The starting design is a 112-residue nanobody that sits against helices and neighboring loops of a GNAT family N-acetyltransferase from Acidithiobacillus. The structures and binding effects described here, however plausible, are computed rather than measured.

The target: MHFAFAPLCRKQPRDNFQCGEAELERWIKEKALQQQKKGLSRTFALLDDEHPEVMVGFYSLSADSLSPSVFPDQFSHQYPSQYPIPAIRLVRLARHNEYKGKRIGGLLLIDALKCSVDSSKKIGVAVIVVDAKTFTAKNFYQRYGFRIFPDNSMMLWMRIKDAELTLAPITETPAL

The starting nanobody: EVQLVESGGGLVQAGGSLRLSCVASGITIGYYIMAWYRQPPGNERDWVATIIRSRTQYADSVKGRFTVSRDNAKNTLYLQMNSLEPEDTATYYCWDNRYDIWGQGTLVTVSS

Co-folded model of the target and the binder:
Amino acid sequence: MHFAFAPLCRKQPRDNFQCGEAELERWIKEKALQQQKKGLSRTFALLDDEHPEVMVGFYSLSADSLSPSVFPDQFSHQYPSQYPIPAIRLVRLARHNEYKGKRIGGLLLIDALKCSVDSSKKIGVAVIVVDAKTFTAKNFYQRYGFRIFPDNSMMLWMRIKDAELTLAPITETPAL
Amino acid sequence: EVQLVESGGGLVQAGGSLRLSCVASGITIGYYIMAWYRQPPGNERDWVATIIRSRTQYADSVKGRFTVSRDNAKNTLYLQMNSLEPEDTATYYCWDNRYDIWGQGTLVTVSS
Repeated sequence: MHFAFAPLCRKQPRDNFQCGEAELERWIKEKALQQQKKGLSRTFALLDDEHPEVMVGFYSLSADSLSPSVFPDQFSHQYPSQYPIPAIRLVRLARHNEYKGKRIGGLLLIDALKCSVDSSKKIGVAVIVVDAKTFTAKNFYQRYGFRIFPDNSMMLWMRIKDAELTLAPITETPAL
Repeated sequence: EVQLVESGGGLVQAGGSLRLSCVASGITIGYYIMAWYRQPPGNERDWVATIIRSRTQYADSVKGRFTVSRDNAKNTLYLQMNSLEPEDTATYYCWDNRYDIWGQGTLVTVSS
């Protein structure tokens, strides 16, 4: 299998996407391109060269900002009080049911981190944030180095600097 | 075939210590992301600790008591568990990011 990421476009096979979450299925089919045109999000599709009729998965990123008060004190003390902390929000991450158990979630997350780090080299971004809808999703993000917020255990964050550390050995080590 | 095999579980009294091992075969553990999870009886699998290169991250419930490390020469991931509590009773699993594989698990029982 040869997987490749590409920015979302009309030519990609979206109509048959099934991930088991009806809201996400409807969103990728009906709203994702529209929201991208409006500048509300950027969506990236994972495609399989051997099965071009299938979108393997996708993730979406948006700009965000958060009050310093939601972060642990050790992090927030380096910023003036009430100064919004610039962030990239991972708004959506989904994989096709037929690719369950093939590590697609990890591939999507790693590419989202890479995209976020690359963006941070052009605009000010301090953190990446994500909402976990389930305990399983929370555990998934935590094993990749995301931390929970002190007052909301279902919202998670990572410093851009920590995302760089997460990527380094994976992006530099040859497969095989 | 890529495999992870956990060992070192057993019965221990509260306050005791155990060291779990996860031996990898078919891959070199290197500096890649690896993690420990645990599944208490009748509950979902919970994240315990992650190692990314030389950095470590721990669940709040185990921070200060557990230490994750690896020995590349032995191709082994370790979890040193100190000051064990009955709530630490679970089957412990290691996980590798590259292949998204889990070991078969090793049971830890902490008696009060």

Numbering runs sequentially along each chain, with no antibody scheme. The nanobody's framework residues Y37 and W47 lie against the target helix bearing N139, Q142 and R143, while I33 in CDR1 and W95 and N97 in CDR3 gather around target Y144. From CDR2, T50 and Q57 hydrogen-bond to the target's backbone. Each mutant is built on the best design so far, the incumbent, and compared with it.

Does I52→H/D100→Q compromise recognition of the target? Yes, predicted recognition is badly compromised. In the starting design, I52 of CDR2 grazes target Y144, G145, L165 and T166, and D100 of CDR3 rests on target R103. The mutant has no reliable docked position. A more polar residue at 52 or the loss of an acid beside arginine could be responsible.

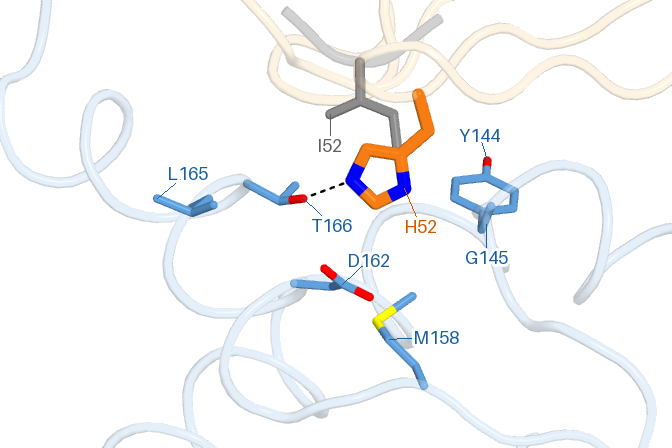
I52→H near target Y144, G145, L165 and T166, with the old side chain gray, the new one orange and target residues blue. Throughout, dashed lines are the polar contacts of just the one model drawn; a bond that most other predictions lack is treated as absent in the text.

What's the predicted effect of R53→T/Y99→W on binding? Negative, and strongly so. R53 in CDR2 only brushes target L165, A168 and P169, and Y99 in CDR3 hardly reaches target R103. Such light contacts don't explain why the mutant can't be placed with confidence.

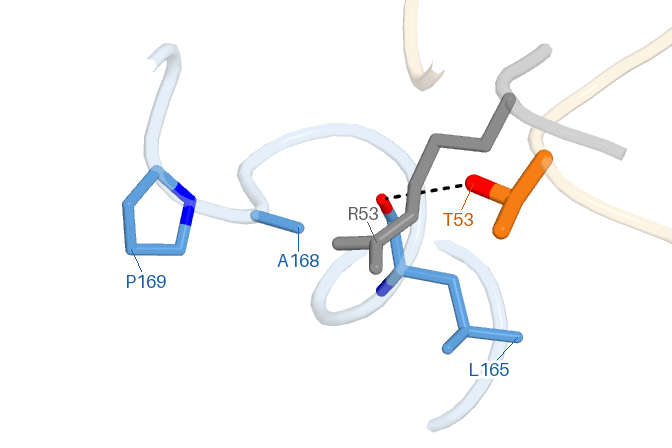
R53→T beside target L165, A168 and P169.

Is R55→Q/W95→F harmful or helpful to the complex? Very harmful, by prediction. R55 in CDR2 forms a salt bridge with target D162, despite the nearby positive charges of R147 and R159. The nanobody's W95 lies against target R143 and Y144. No convincing complex emerges, perhaps because glutamine gives up the bridge or the smaller ring covers less of the helix.

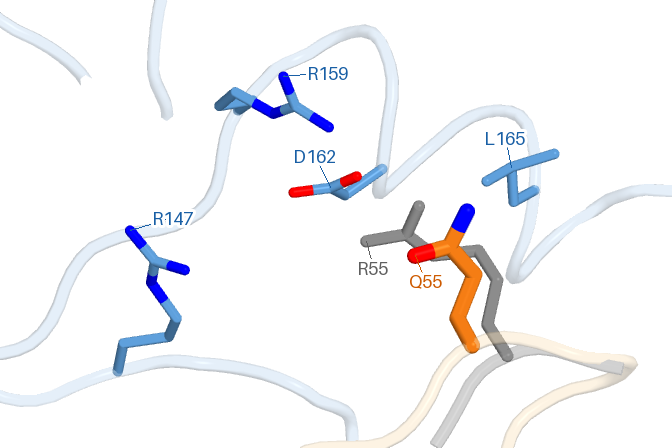
R55→Q among target R147, R159 and D162.

Does W95→E/D100→F compromise recognition? Yes, severely, in the computed result. The swaps put an acid where tryptophan covers target R143 and Y144, and an uncharged ring where aspartate meets target R103. Either could be costly, but the mutant's placement is too uncertain to reveal new contacts.

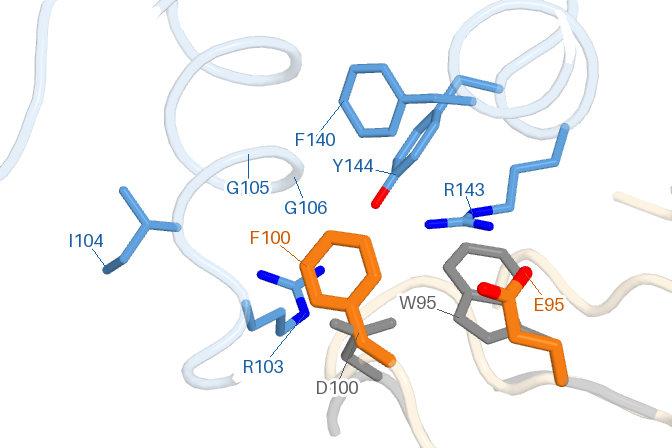
W95→E/D100→F laid onto the incumbent's pose, near target R103, R143 and Y144.

What does R55→N/W95→E do to modelled binding? The effect is sharply negative. Asparagine cannot keep the salt bridge to target D162, and glutamate offers target Y144 no aromatic face. Those are plausible reasons why no dependable pose appears, and the starting design remains the incumbent.

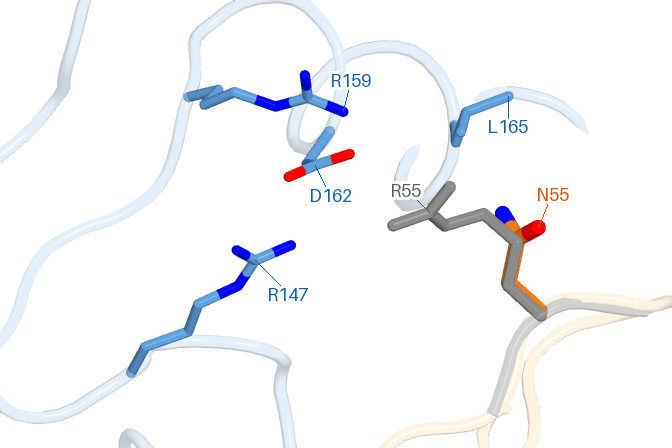
R55→N laid onto the incumbent's pose, near target R147, R159 and D162.

Is Y31→R/I33→L harmful or helpful to the complex? Helpful, by a large predicted margin. In CDR1, Y31 has no lasting contact, whereas R31 leans on target L165, presumably using its long hydrocarbon stem. L33 keeps isoleucine's contact with target Y144, adds T166, and forms a main-chain hydrogen bond with the backbone of L165.

The whole nanobody shifts. Its Y32 moves from target I170 to L165, I52 settles against target D162, and R53 comes near the like charge of target R159. Meanwhile Y37 loses its hydrogen bond to target N139, and W95 leaves target R143. A closer fit around the L165 helix seems to outweigh these costs, though neither swap can take sole credit. Both carry forward.

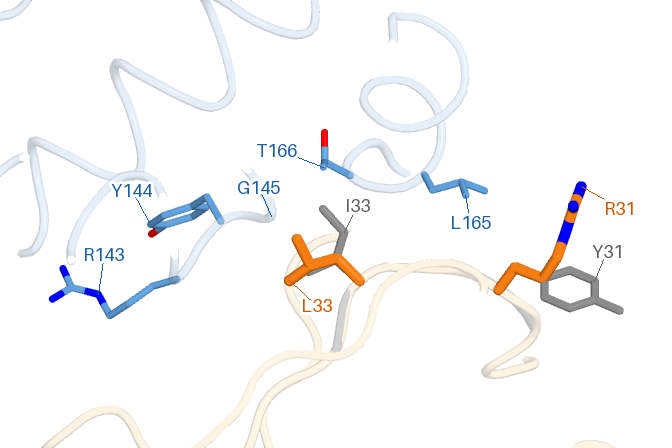
Y31→R/I33→L near target Y144, L165 and T166, with the old binder laid onto the new pose.

Does Q57→N/N97→Q compromise recognition of the target? No, predicted recognition improves. The shorter N57 keeps the hydrogen bonds to the backbone of target Q142 and F146, and also nestles against Q142. In the shifted pose, N97 hydrogen-bonds to the backbone of target T166. The longer Q97 retains that bond while pressing against target I110, Y144 and T166. Adjusting the reach of these amides appears to add packing without sacrificing polar contacts, and this mutant becomes the incumbent.

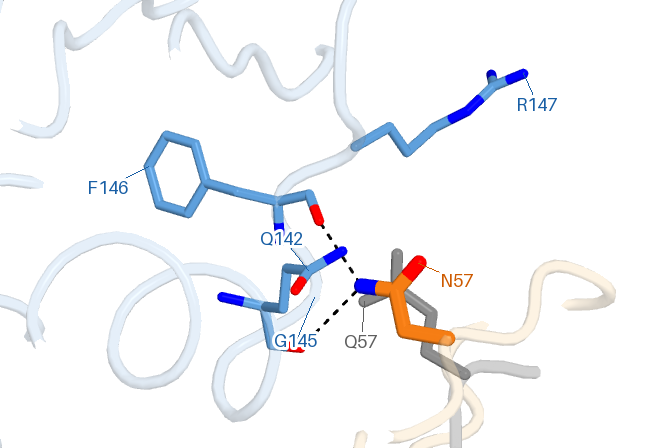
Q57→N alongside target Q142, G145, F146 and R147.

What's the expected effect of N57→T/Q97→T on binding? Negative. T57 loses the hydrogen bonds to target Q142 and F146 and finds no stable partner. T97 holds on to target T166 but gives up I110 and Y144. Elsewhere, R55 gains a hydrogen bond to the backbone of target G145, while R31 leaves target L165. Threonine may simply be too short at one or both positions.

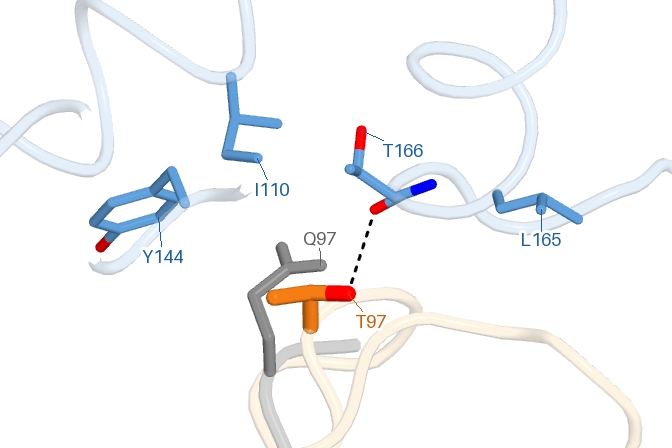
Q97→T near target I110, Y144 and T166.

Is R55→K/W95→I harmful or helpful to the modelled complex? Very harmful. K55 lies against target R147 just as arginine does, but I95 loses tryptophan's hold on target Y144. The nanobody shifts: its I27 and Y99 meet target I170 and its R98 meets T166, while R31 and I52 slip off target L165 and Q97 stops packing against T166. The contacts point toward the missing tryptophan, though the paired swaps leave that unproven.

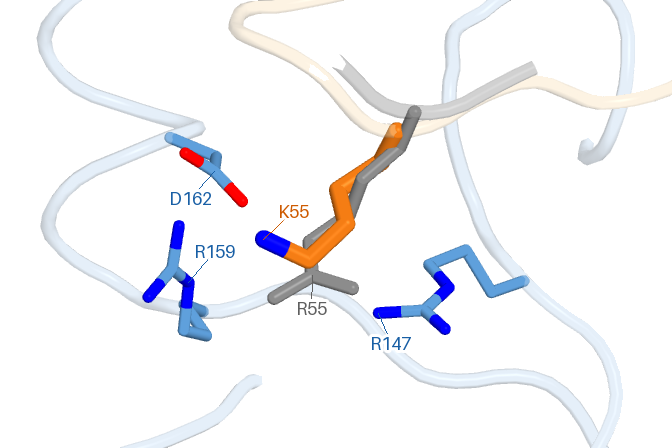
R55→K beside target R147, R159 and D162.

Does L33→A/T50→D compromise recognition? Yes, it is predicted to suffer greatly. L33 fits against target Y144 and T166, and T50 touches target R143 and hydrogen-bonds to its backbone. The mutant yields no trustworthy pose. Alanine probably leaves a gap, and aspartate would bring a charge into close quarters while lacking threonine's hydrogen-bond donor.

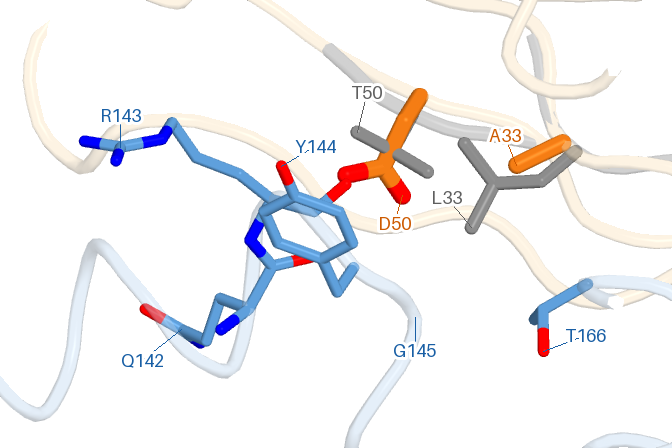
L33→A/T50→D laid onto the incumbent's pose, near target R143, Y144 and T166.

What's the effect of Q97→L/R98→Y on computed binding? Strongly negative. Q97 combines packing with a hydrogen bond to the backbone of target T166, and its CDR3 neighbor R98 rests on target A168. Leucine's side chain cannot hydrogen-bond, and tyrosine may fit poorly in place of flexible arginine. With no clear docking for the mutant, both explanations remain guesses.

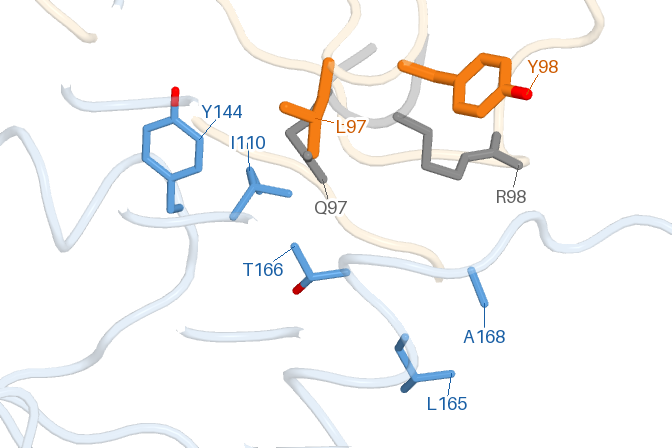
Q97→L/R98→Y near target I110, Y144, T166 and A168.

Is L33→I/R55→S harmful or helpful? Neither; the prediction is roughly neutral. I33 touches target Y144 and T166 as leucine does, and makes a backbone hydrogen bond with L165. S55 mostly withdraws from target R147, shedding both packing and a likely repulsion, and Q97 loses its packing against target T166. The tolerance for isoleucine hints that R31 matters more in the earlier CDR1 gain, although the background now differs. The incumbent stays.

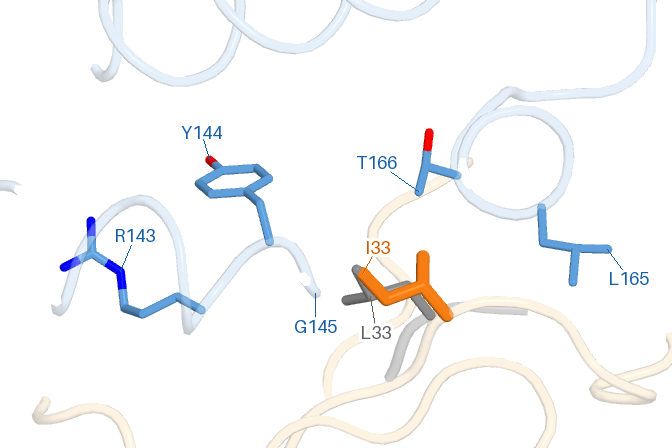
L33→I beside target Y144, L165 and T166.

Does I52→F/R55→N compromise recognition of the target? No, predicted recognition is essentially unaffected. F52 keeps isoleucine's contacts with target D162 and L165 and extends to G145, M158 and T166. N55 rests on target R147 without the like charge, but R53 loses its hydrogen bond to the backbone of target K161. The broader contact brings no clear net gain, so neither swap is kept.

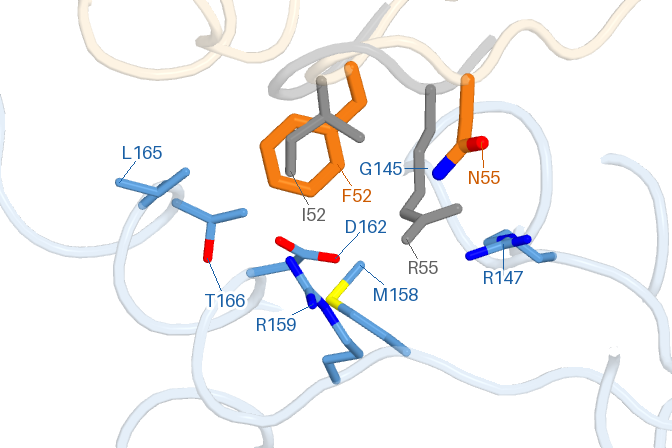
I52→F/R55→N among target G145, R147, M158, D162, L165 and T166.

What's the predicted effect of N57→S/D100→Q on binding? Negative. S57 only skims target Q142, losing asparagine's hydrogen bonds, and Q100 forfeits the salt bridge that D100 makes with target R103 in the incumbent. The nanobody's R53, W95 and R98 also lose their respective contacts with target K161, Y144 and A168, suggesting a wider loosening.

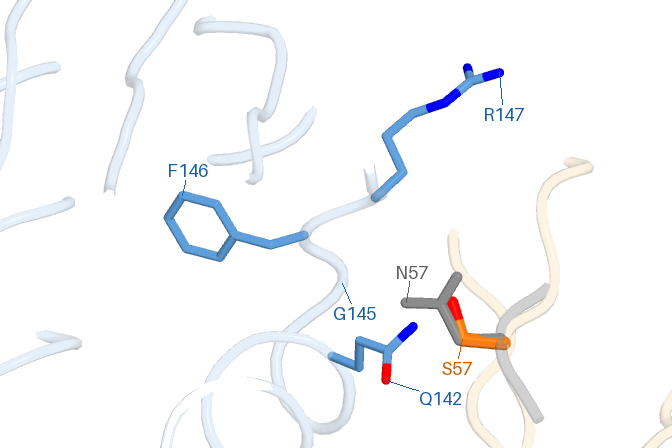
N57→S alongside target Q142, G145 and F146.

Is L33→F/W95→D harmful or helpful to the complex? It is expected to be very harmful. Both original side chains lie against target Y144. Phenylalanine may crowd that spot, while aspartate replaces a broad ring with a small charged group. The mutant finds no well-defined seat on the target.

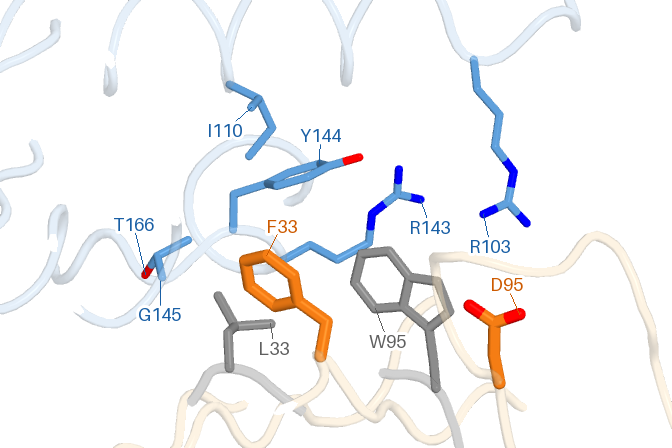
L33→F/W95→D near target R143, Y144 and T166.

Does I52→Y/W95→E compromise recognition? Yes, modelled recognition is far poorer. I52 lies against target D162 and L165, and W95 against target Y144, but the mutant cannot be docked reliably. Since a ring at 52 is tolerated in the phenylalanine mutant, suspicion falls on glutamate, though tyrosine's hydroxyl could contribute.

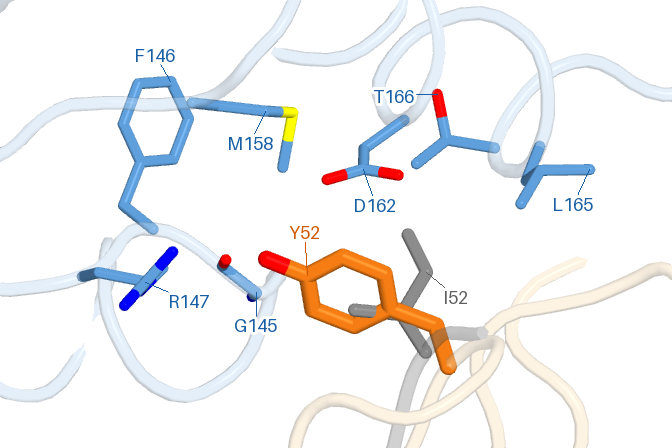
I52→Y laid onto the incumbent's pose, near target G145, M158, D162 and L165.

The best design overall is Y31→R/I33→L/Q57→N/N97→Q, predicted to bind far better than the start and with a confidently modelled interface.

Its sequence: EVQLVESGGGLVQAGGSLRLSCVASGITIGRYLMAWYRQPPGNERDWVATIIRSRTNYADSVKGRFTVSRDNAKNTLYLQMNSLEPEDTATYYCWDQRYDIWGQGTLVTVSS

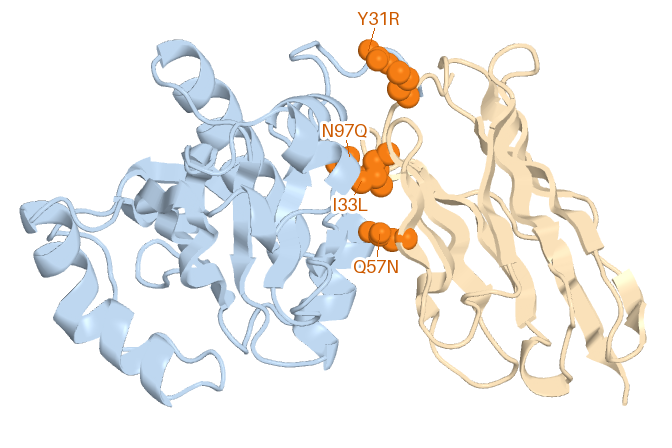
The whole final complex, with the target pale blue, the nanobody pale orange and the side chains changed from the start as orange spheres.

What does this target want from a binder? The predictions favor close packing around target Y144, L165 and T166. On the nanobody, that means tryptophan at 95, leucine or isoleucine at 33, and a glutamine at 97 that can both pack and hydrogen-bond. R31, Y32 and a hydrophobic residue at 52, either isoleucine or phenylalanine, cover target L165, while framework Y37 and W47 rest on target R143.

Around that center, the favored design uses polar groups of suitable length. T50 and N57 hydrogen-bond to the target backbone at Q142, R143 and F146, R53 pairs with target D162, and D100 pairs with target R103. Nanobody position 55 looks more forgiving in this pose, accepting serine or asparagine.

The predictions argue most consistently against replacing W95, since every mutant lacking it fares far worse. They also disfavor mutants with serine or threonine at 57, threonine or leucine at 97, alanine or phenylalanine at 33, an acid at 50, or no acid at 100. Each of those swaps comes paired with another, so the warnings are firmest where the same pattern recurs with different partners.